# Fitting a nanobody to an acidic, helical face of a GNAT acetyltransferase

This site posed a problem of mixed chemistry. Its helices exposed leucines, prolines and a phenylalanine among aspartates and glutamates, so a binder had to cover greasy surface without stranding carboxylates away from water. The target was a GNAT family N-acetyltransferase from Bacteroidales, possibly one domain of it, and the binder was a nanobody. Every structure and outcome here was predicted, and no binding measurement was involved.

Target: MIRDLQEKDIPRILDIWLDSNLEAHHFISDGFWFKNLPFVETTLPQSEVYVCLFHDSIVGFIGLSDDFIEGLFVASEYRSQGIGKQLLDYVKQEHHTLKLNVYIKNMRAVDFYKRNGFHINTNFIDEQTGENNHEMIWSKRQVL

Starting nanobody: EVQLVESGGGLVQAGGSLRLSCVASGITDAREVMAWYRQPPGNERDWVATIWKDPLFYADSVKGRFTVSRDNAKNTLYLQMNSLEPEDTATYYCWDNYRSIWGQGTLVTVSS

In silico complex, binder last:
Amino acid sequence: MIRDLQEKDIPRILDIWLDSNLEAHHFISDGFWFKNLPFVETTLPQSEVYVCLFHDSIVGFIGLSDDFIEGLFVASEYRSQGIGKQLLDYVKQEHHTLKLNVYIKNMRAVDFYKRNGFHINTNFIDEQTGENNHEMIWSKRQVL
Amino acid sequence: EVQLVESGGGLVQAGGSLRLSCVASGITDAREVMAWYRQPPGNERDWVATIWKDPLFYADSVKGRFTVSRDNAKNTLYLQMNSLEPEDTATYYCWDNYRSIWGQGTLVTVSS
Repeated sequence: MIRDLQEKDIPRILDIWLDSNLEAHHFISDGFWFKNLPFVETTLPQSEVYVCLFHDSIVGFIGLSDDFIEGLFVASEYRSQGIGKQLLDYVKQEHHTLKLNVYIKNMRAVDFYKRNGFHINTNFIDEQTGENNHEMIWSKRQVL
Repeated sequence: EVQLVESGGGLVQAGGSLRLSCVASGITDAREVMAWYRQPPGNERDWVATIWKDPLFYADSVKGRFTVSRDNAKNTLYLQMNSLEPEDTATYYCWDNYRSIWGQGTLVTVSS
């Protein structure tokens, strides 16, 4: 089941956010994620956020600002069960275009977005971390 | 309602030590994230140390000098600060992710 974020969900969401980033981004210092954690906590309630539930537990979430996906996260024990695709398909219903940034070294995430209809638009360096990123785009009824 | 109250700040000479305390009023969940942040004068708040699911994490600038610890019986988070440097001058805050709350801060001034 997918629903809007509720304030009671925030501790679990931050747990998933931190665990996922620490696991997926070994090439970035752990300190970067801990430094940003309070900012994420205050920003999430002000953003467009949807949560996926399984047996009354939150197992993943997606956060957006307009057409930009700020993040898509699935708890490690529930990966490869289509939860990421379900969250992505949910937001695709109300958007004509979606954009995101992903670190190039996070190959699992890059492959996931490619399989889900995203294409690399441009590359850039994230100034905060010095790491290379793809900007990726999806468009409804895309013309090649 | 849960509140966090920091104490133990003060004026100390470089090379000295201080122990900060953060007392949480209320019941503490063992799964809580407990952390110390600091804000130097005129600068942004920065991360110092965290207890995350038991493992301890430290900012590079404080590793080997600072130790974070917790006494669950007293609902208290500690920061032992040794070999203090003038660059450690800041207001130190404790933070509880589970309750989304900050303490009021305690000022540490390290003189040369």

Numbering runs sequentially along each chain, with no antibody scheme. Initially, the binder's W47, T50, W52 and F57 surrounded target F34, its K53 paired with target D15 and D19, and CDR3 lay across target P11, L14, L37, P38 and E41. Each trial mutated the best binder so far, called the working design.

## CDR2 around target F34

Trial 1 made W52Q and F57W in CDR2, for a large predicted loss. W52 had covered target D15, L18 and F34 and hydrogen-bonded to D19, whereas glutamine offered only a hydrogen bond to D15. W57 kept target F34 but left D30, and binder K53 lost its salt bridge to D19. Giving up the broad ring at 52 probably contributed.

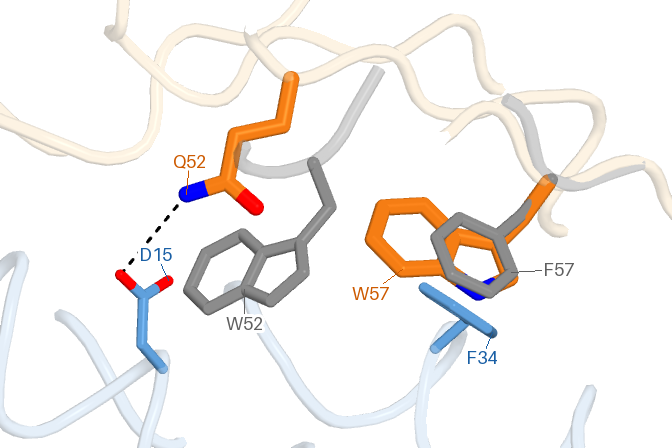
W52Q and F57W near target D15 and F34, with the old binder laid onto the new pose; close-ups show old side chains gray, new ones orange and target residues blue. In every panel, a dashed line is a polar contact in that particular model; the discussion ignores those that don't recur across predictions.

Trial 2 paired T50R with F57Y and was predicted to bind far more weakly. Both original residues had touched target F34, but the variant could not be placed reliably, so its contacts were unknown. A long, charged arginine may have fitted badly where a compact threonine had met the ring.

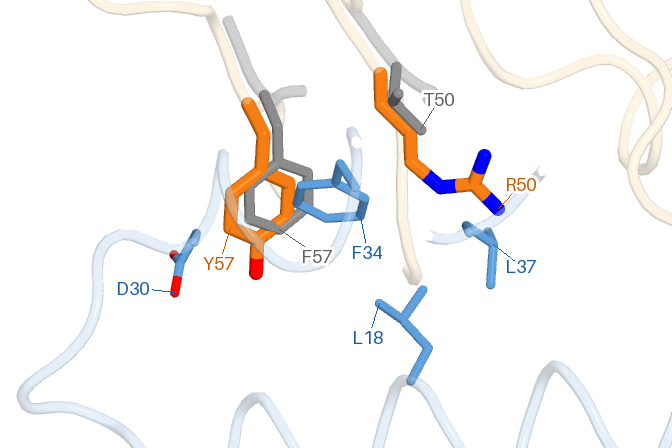
T50R and F57Y beside target L18, D30, F34 and L37.

## CDR3 and CDR2 along the helices

Trial 3 combined K53L in CDR2 with N97D, Y98H and S100D in CDR3, giving a much poorer predicted binder. No dependable pose emerged. K53 had bridged to target D15 and D19, N97 had touched L14, Y98 had rested on P11, and S100 had hydrogen-bonded to E41. Removing a positive charge while adding carboxylates plausibly caused repulsion from this acidic face.

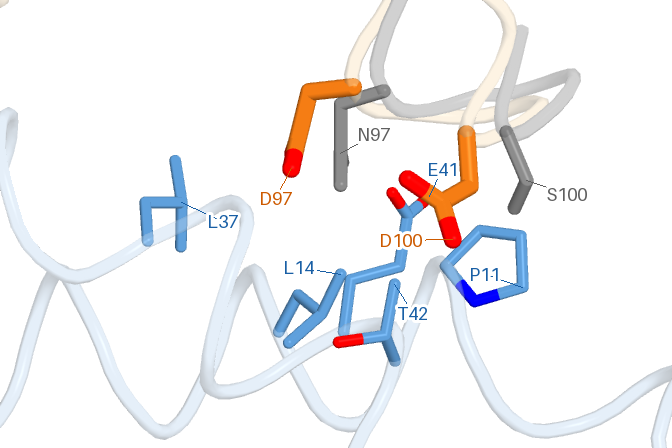
N97D and S100D near target P11, L14, L37 and E41, with the variant laid onto the earlier pose.

Trial 4 introduced F57Y and N97M, a predicted gain that became the working design. Asparagine had touched only target L14, while the flexible, nonpolar methionine reached L37 too, which likely suited these leucines. Y57 stayed on F34 but left D30. Binder Y98 gained a hydrogen bond to target D15, although W52 lost contact with D15 and W95 lost its bond to E41. Neither mutation was isolated, but tyrosine was tolerated at 57, pointing suspicion for trial 2 toward T50R.

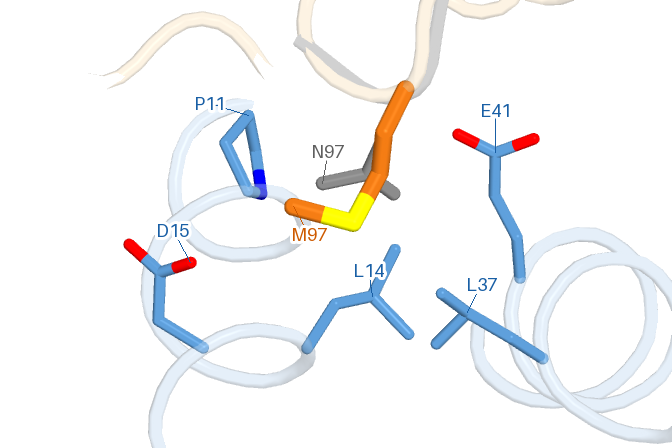
N97M among target P11, L14, D15, L37 and E41.

Trial 5 tried T50L, Y57V, M97E and Y98K, and the result was a large predicted loss. The replaced residues had held target F34 (from 50 and 57), L14 and L37 (from 97), and P11 and D15 (from 98). Without a trustworthy pose the cause stayed uncertain, though losing aromatic rings and putting glutamate among leucines both looked costly.

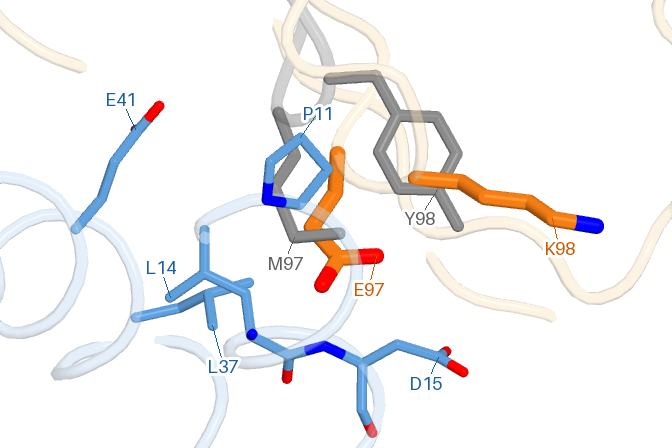
M97E and Y98K beside target P11, L14, D15 and L37.

In trial 6, T50R and W52G made a far poorer predicted binder. R50 still touched target F34, but glycine replaced none of the tryptophan's contacts, by then with L18, D19 and L22. Binder W47 left target K35 as framework E44 reached it, and Y98 came off D15. Uncovering the leucines was a likely cost, inseparable here from the arginine's effect.

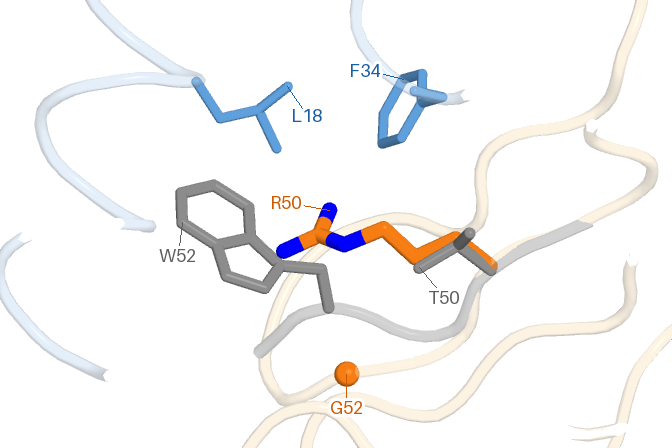
T50R and W52G near target L18 and F34, with the old binder laid onto the new pose.

Trial 7 made M97Y and S100Y, and predicted binding was much weaker. Y97 kept target L14 and L37 and added hydrogen bonds to D15 and the backbone at P11 and D15. Y100 traded serine's hydrogen bond to E41 for contact with I10, P11 and E41. Binder W52 and K53 regained target D15, while W47 left K35, W52 left D19 and Y98 lost its hydrogen bond. These contacts did not explain so large a loss.

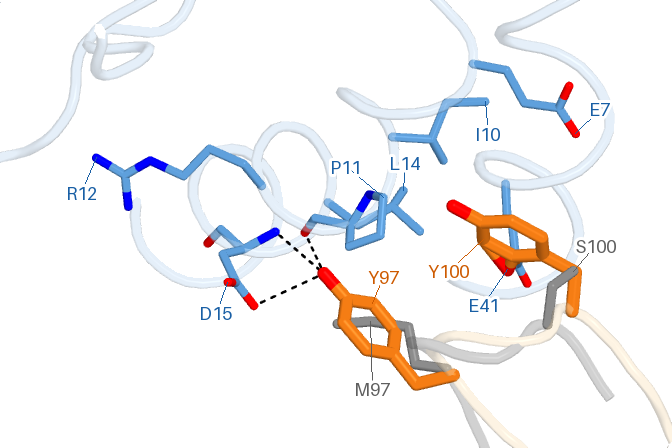
M97Y and S100Y among target I10, P11, L14, D15 and E41.

Trial 8 combined Y57L, W95N, Y98I and S100Y, for a steep predicted loss. The binding position became uncertain. The mutations removed the rings that had covered target F34 (Y57), L37, P38 and E41 (W95), and P11 and D15 (Y98), along with serine's bond to E41. The smaller replacements presumably could not cover the same surface.

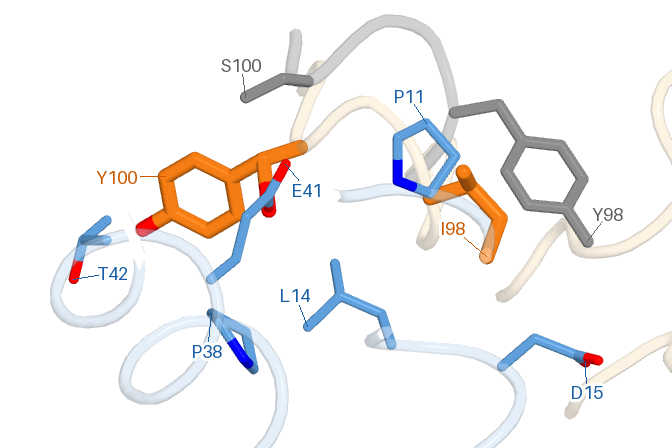
Y98I and S100Y near target P11, D15, P38 and E41.

## Target D15, L18 and D19

Trial 9 brought W52Y and S100G, and this better predicted binder became the working design. Tyrosine gave up target L22 but kept L18 and D19, and it hydrogen-bonded to D15, D19 and the D15 backbone. A ring bearing a hydroxyl seemed well matched to a leucine flanked by aspartates. G100 only grazed E41, so serine's hydrogen bond was dispensable in this combination.

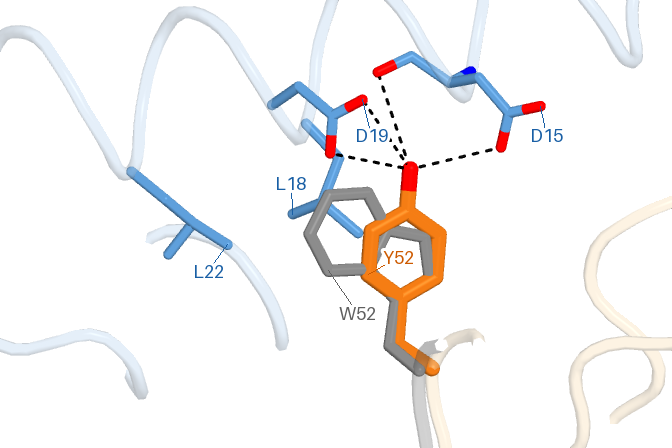
W52Y beside target D15, L18, D19 and L22.

With Y52R, M97K, Y98H and R99Y, trial 10 was predicted to bind more weakly. R52 formed salt bridges with target D15 and D19 but left L18, and K97 bridged to D15 but left L37. H98 scarcely reached P11, and Y99, like R99, only brushed E41. Binder K53 lost D19, Y57 lost D30 and W95 lost E41, while binder E32 came close to the like-charged D15. The new ion pairs apparently did not repay these costs.

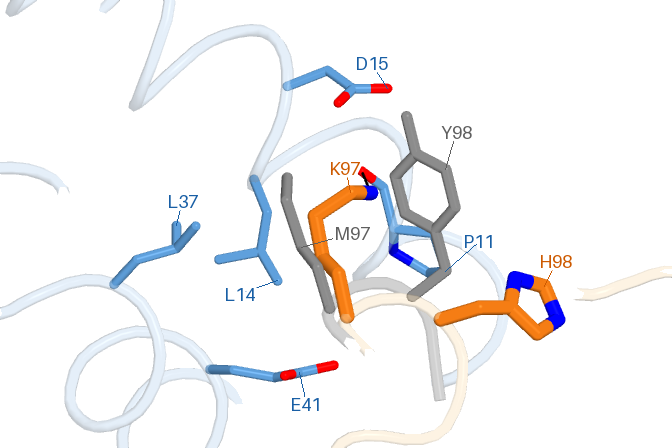
M97K and Y98H near target P11, L14, D15 and L37.

Trial 11 made Y52L and K53F, a predicted loss. Leucine hardly met target L18 and could not reproduce tyrosine's hydrogen bonds. F53 found no lasting partner where lysine had paired with D19. Purely nonpolar side chains probably left the aspartates poorly satisfied.

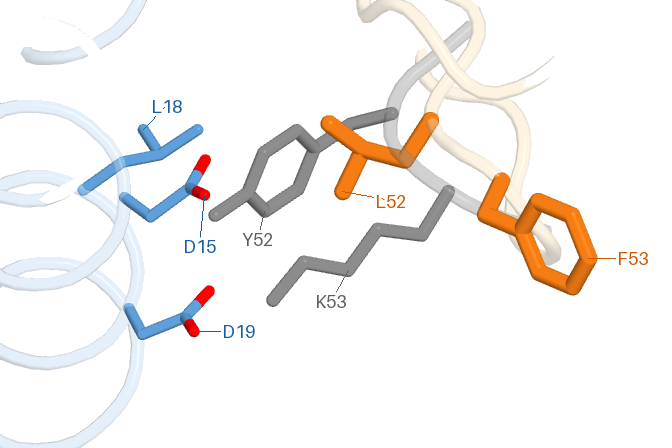
Y52L and K53F beside target D15, L18 and D19.

## CDR1, the E7 and E41 edge, and the central patch

Trial 12 combined R31S, E32I and V33L in CDR1 with G100R in CDR3. It was predicted to bind more tightly and became the working design. None of these CDR1 positions had held steady contacts; now I32 touched target D15 and L33 touched L37, while S31 stayed uninvolved. Where glycine had offered almost nothing, R100 lay along I10 and P11 and formed salt bridges with E7 and E41. Binder Y52 exchanged target D19 for L22, K53 bridged to D15, and Y98 lost its bond there. The arginine's fit and the removal of an acid near D15 could both have helped.

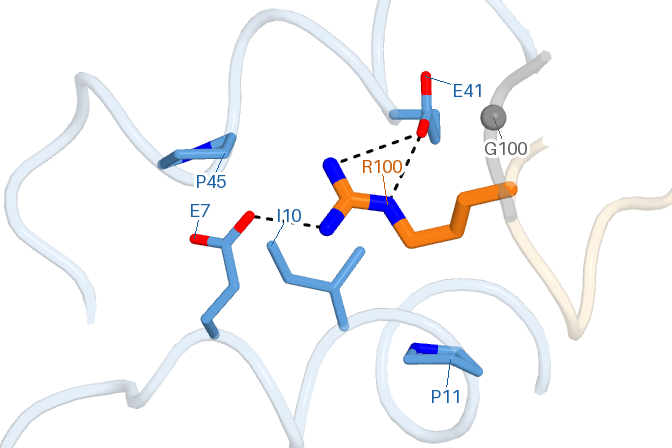
G100R among target E7, I10, P11, E41 and P45.

Trial 13 introduced T50Y and R100K, giving a much poorer predicted binder. Y50 kept target F34, added a hydrogen bond to its backbone and reached L37. Lysine retained E7 and I10 but lost E41 and P11. Binder I32 left D15, Y57 left D30, and Y52 shifted from L22 to D19. The bulky ring may have displaced its neighbors, and lysine may have lacked arginine's span.

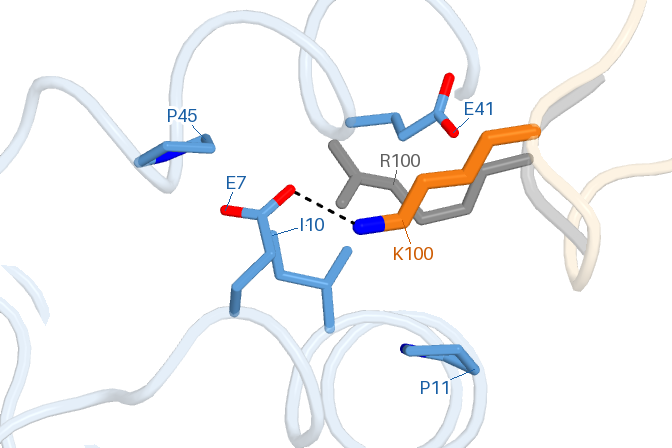
R100K beside target E7, I10, P11 and E41.

Trial 14 made Y57E and W95F, and the predicted loss was large. Y57 had touched target D30 and F34, and W95 had spanned L37, P38 and E41. No credible pose was obtained, but a glutamate beside D30 would be expected to repel it, and phenylalanine offers less surface than tryptophan.

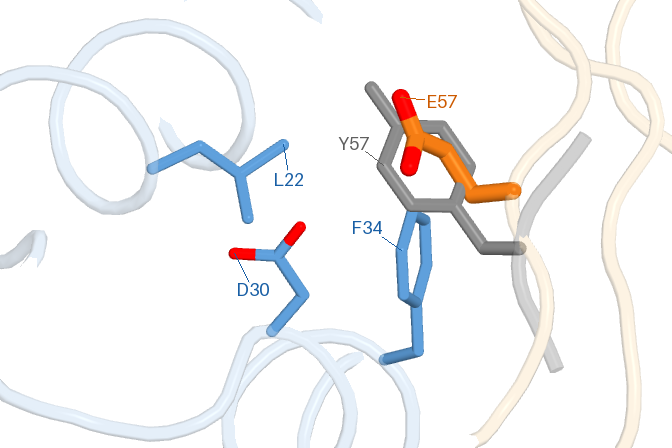
Y57E near target L22, D30 and F34.

Trial 15 tried L33Y, Y52R, K53R and R100F, producing a poorer predicted binder. Y33 added target L18 to L37. R52 bridged to D15 and D19 but abandoned L18 and L22, and R53 lost lysine's bridge to D15. F100 kept I10, P11 and E41 without the salt bridges. Binder E44 paired with target K35 and Y98 bonded to D15, while I32 left D15 and Y57 left D30. The losses at 52 and 100 may have outweighed the additions.

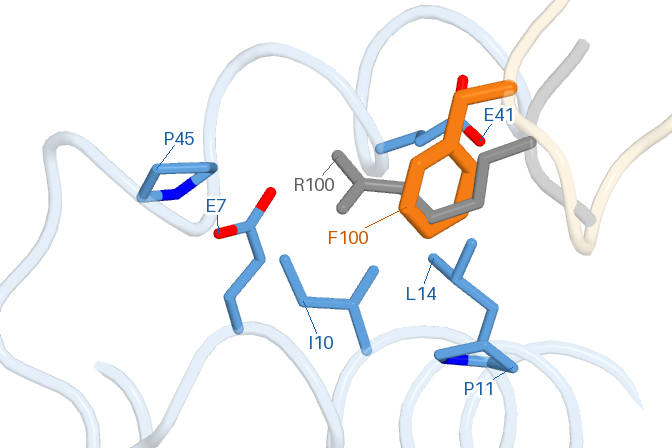
R100F among target E7, I10, P11, L14 and E41.

## What this target wants

The best design came from trial 12 and carried R31S, E32I, V33L, W52Y, F57Y, N97M and S100R. It was a far better predicted binder than the start, with a confidently modelled interface.

Final nanobody: EVQLVESGGGLVQAGGSLRLSCVASGITDASILMAWYRQPPGNERDWVATIYKDPLYYADSVKGRFTVSRDNAKNTLYLQMNSLEPEDTATYYCWDMYRRIWGQGTLVTVSS

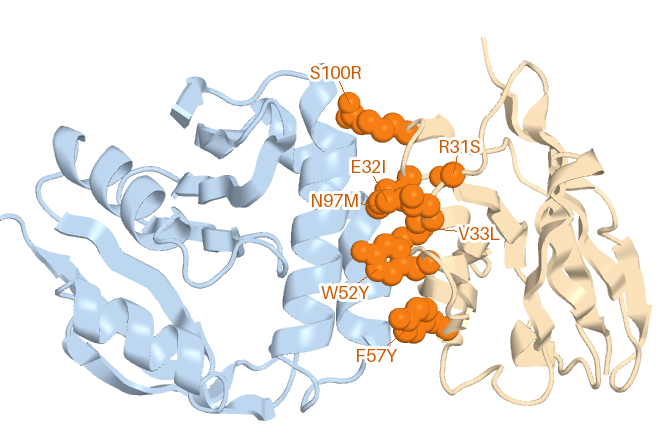
The final complex, with the target pale blue, the binder pale orange and side chains that differ from the start as orange spheres.

Since mutations always came in groups, preferences at single positions remain inferences. The predictions favored an aromatic core: binder W47 and Y57 on target F34, W95 over L37 and P38, and Y98 on P11. Framework Y37 and W102, never mutated, also covered P38. Binder position 50 did best as a small threonine, while nonpolar M97 and L33 suited the target's L14 and L37 patch.

At the acidic edges, the predictions favored side chains with both a nonpolar body and a polar tip: Y52 across target L18 and D15, and R100 along I10 and P11 to E7 and E41. They also favored keeping binder K53 and placing an uncharged I32 near target D15.

They argued against acids at binder 57, 97 or 100, larger residues at 50, smaller replacements for the core rings, and trading leucine coverage at 52 or 97 for salt bridges.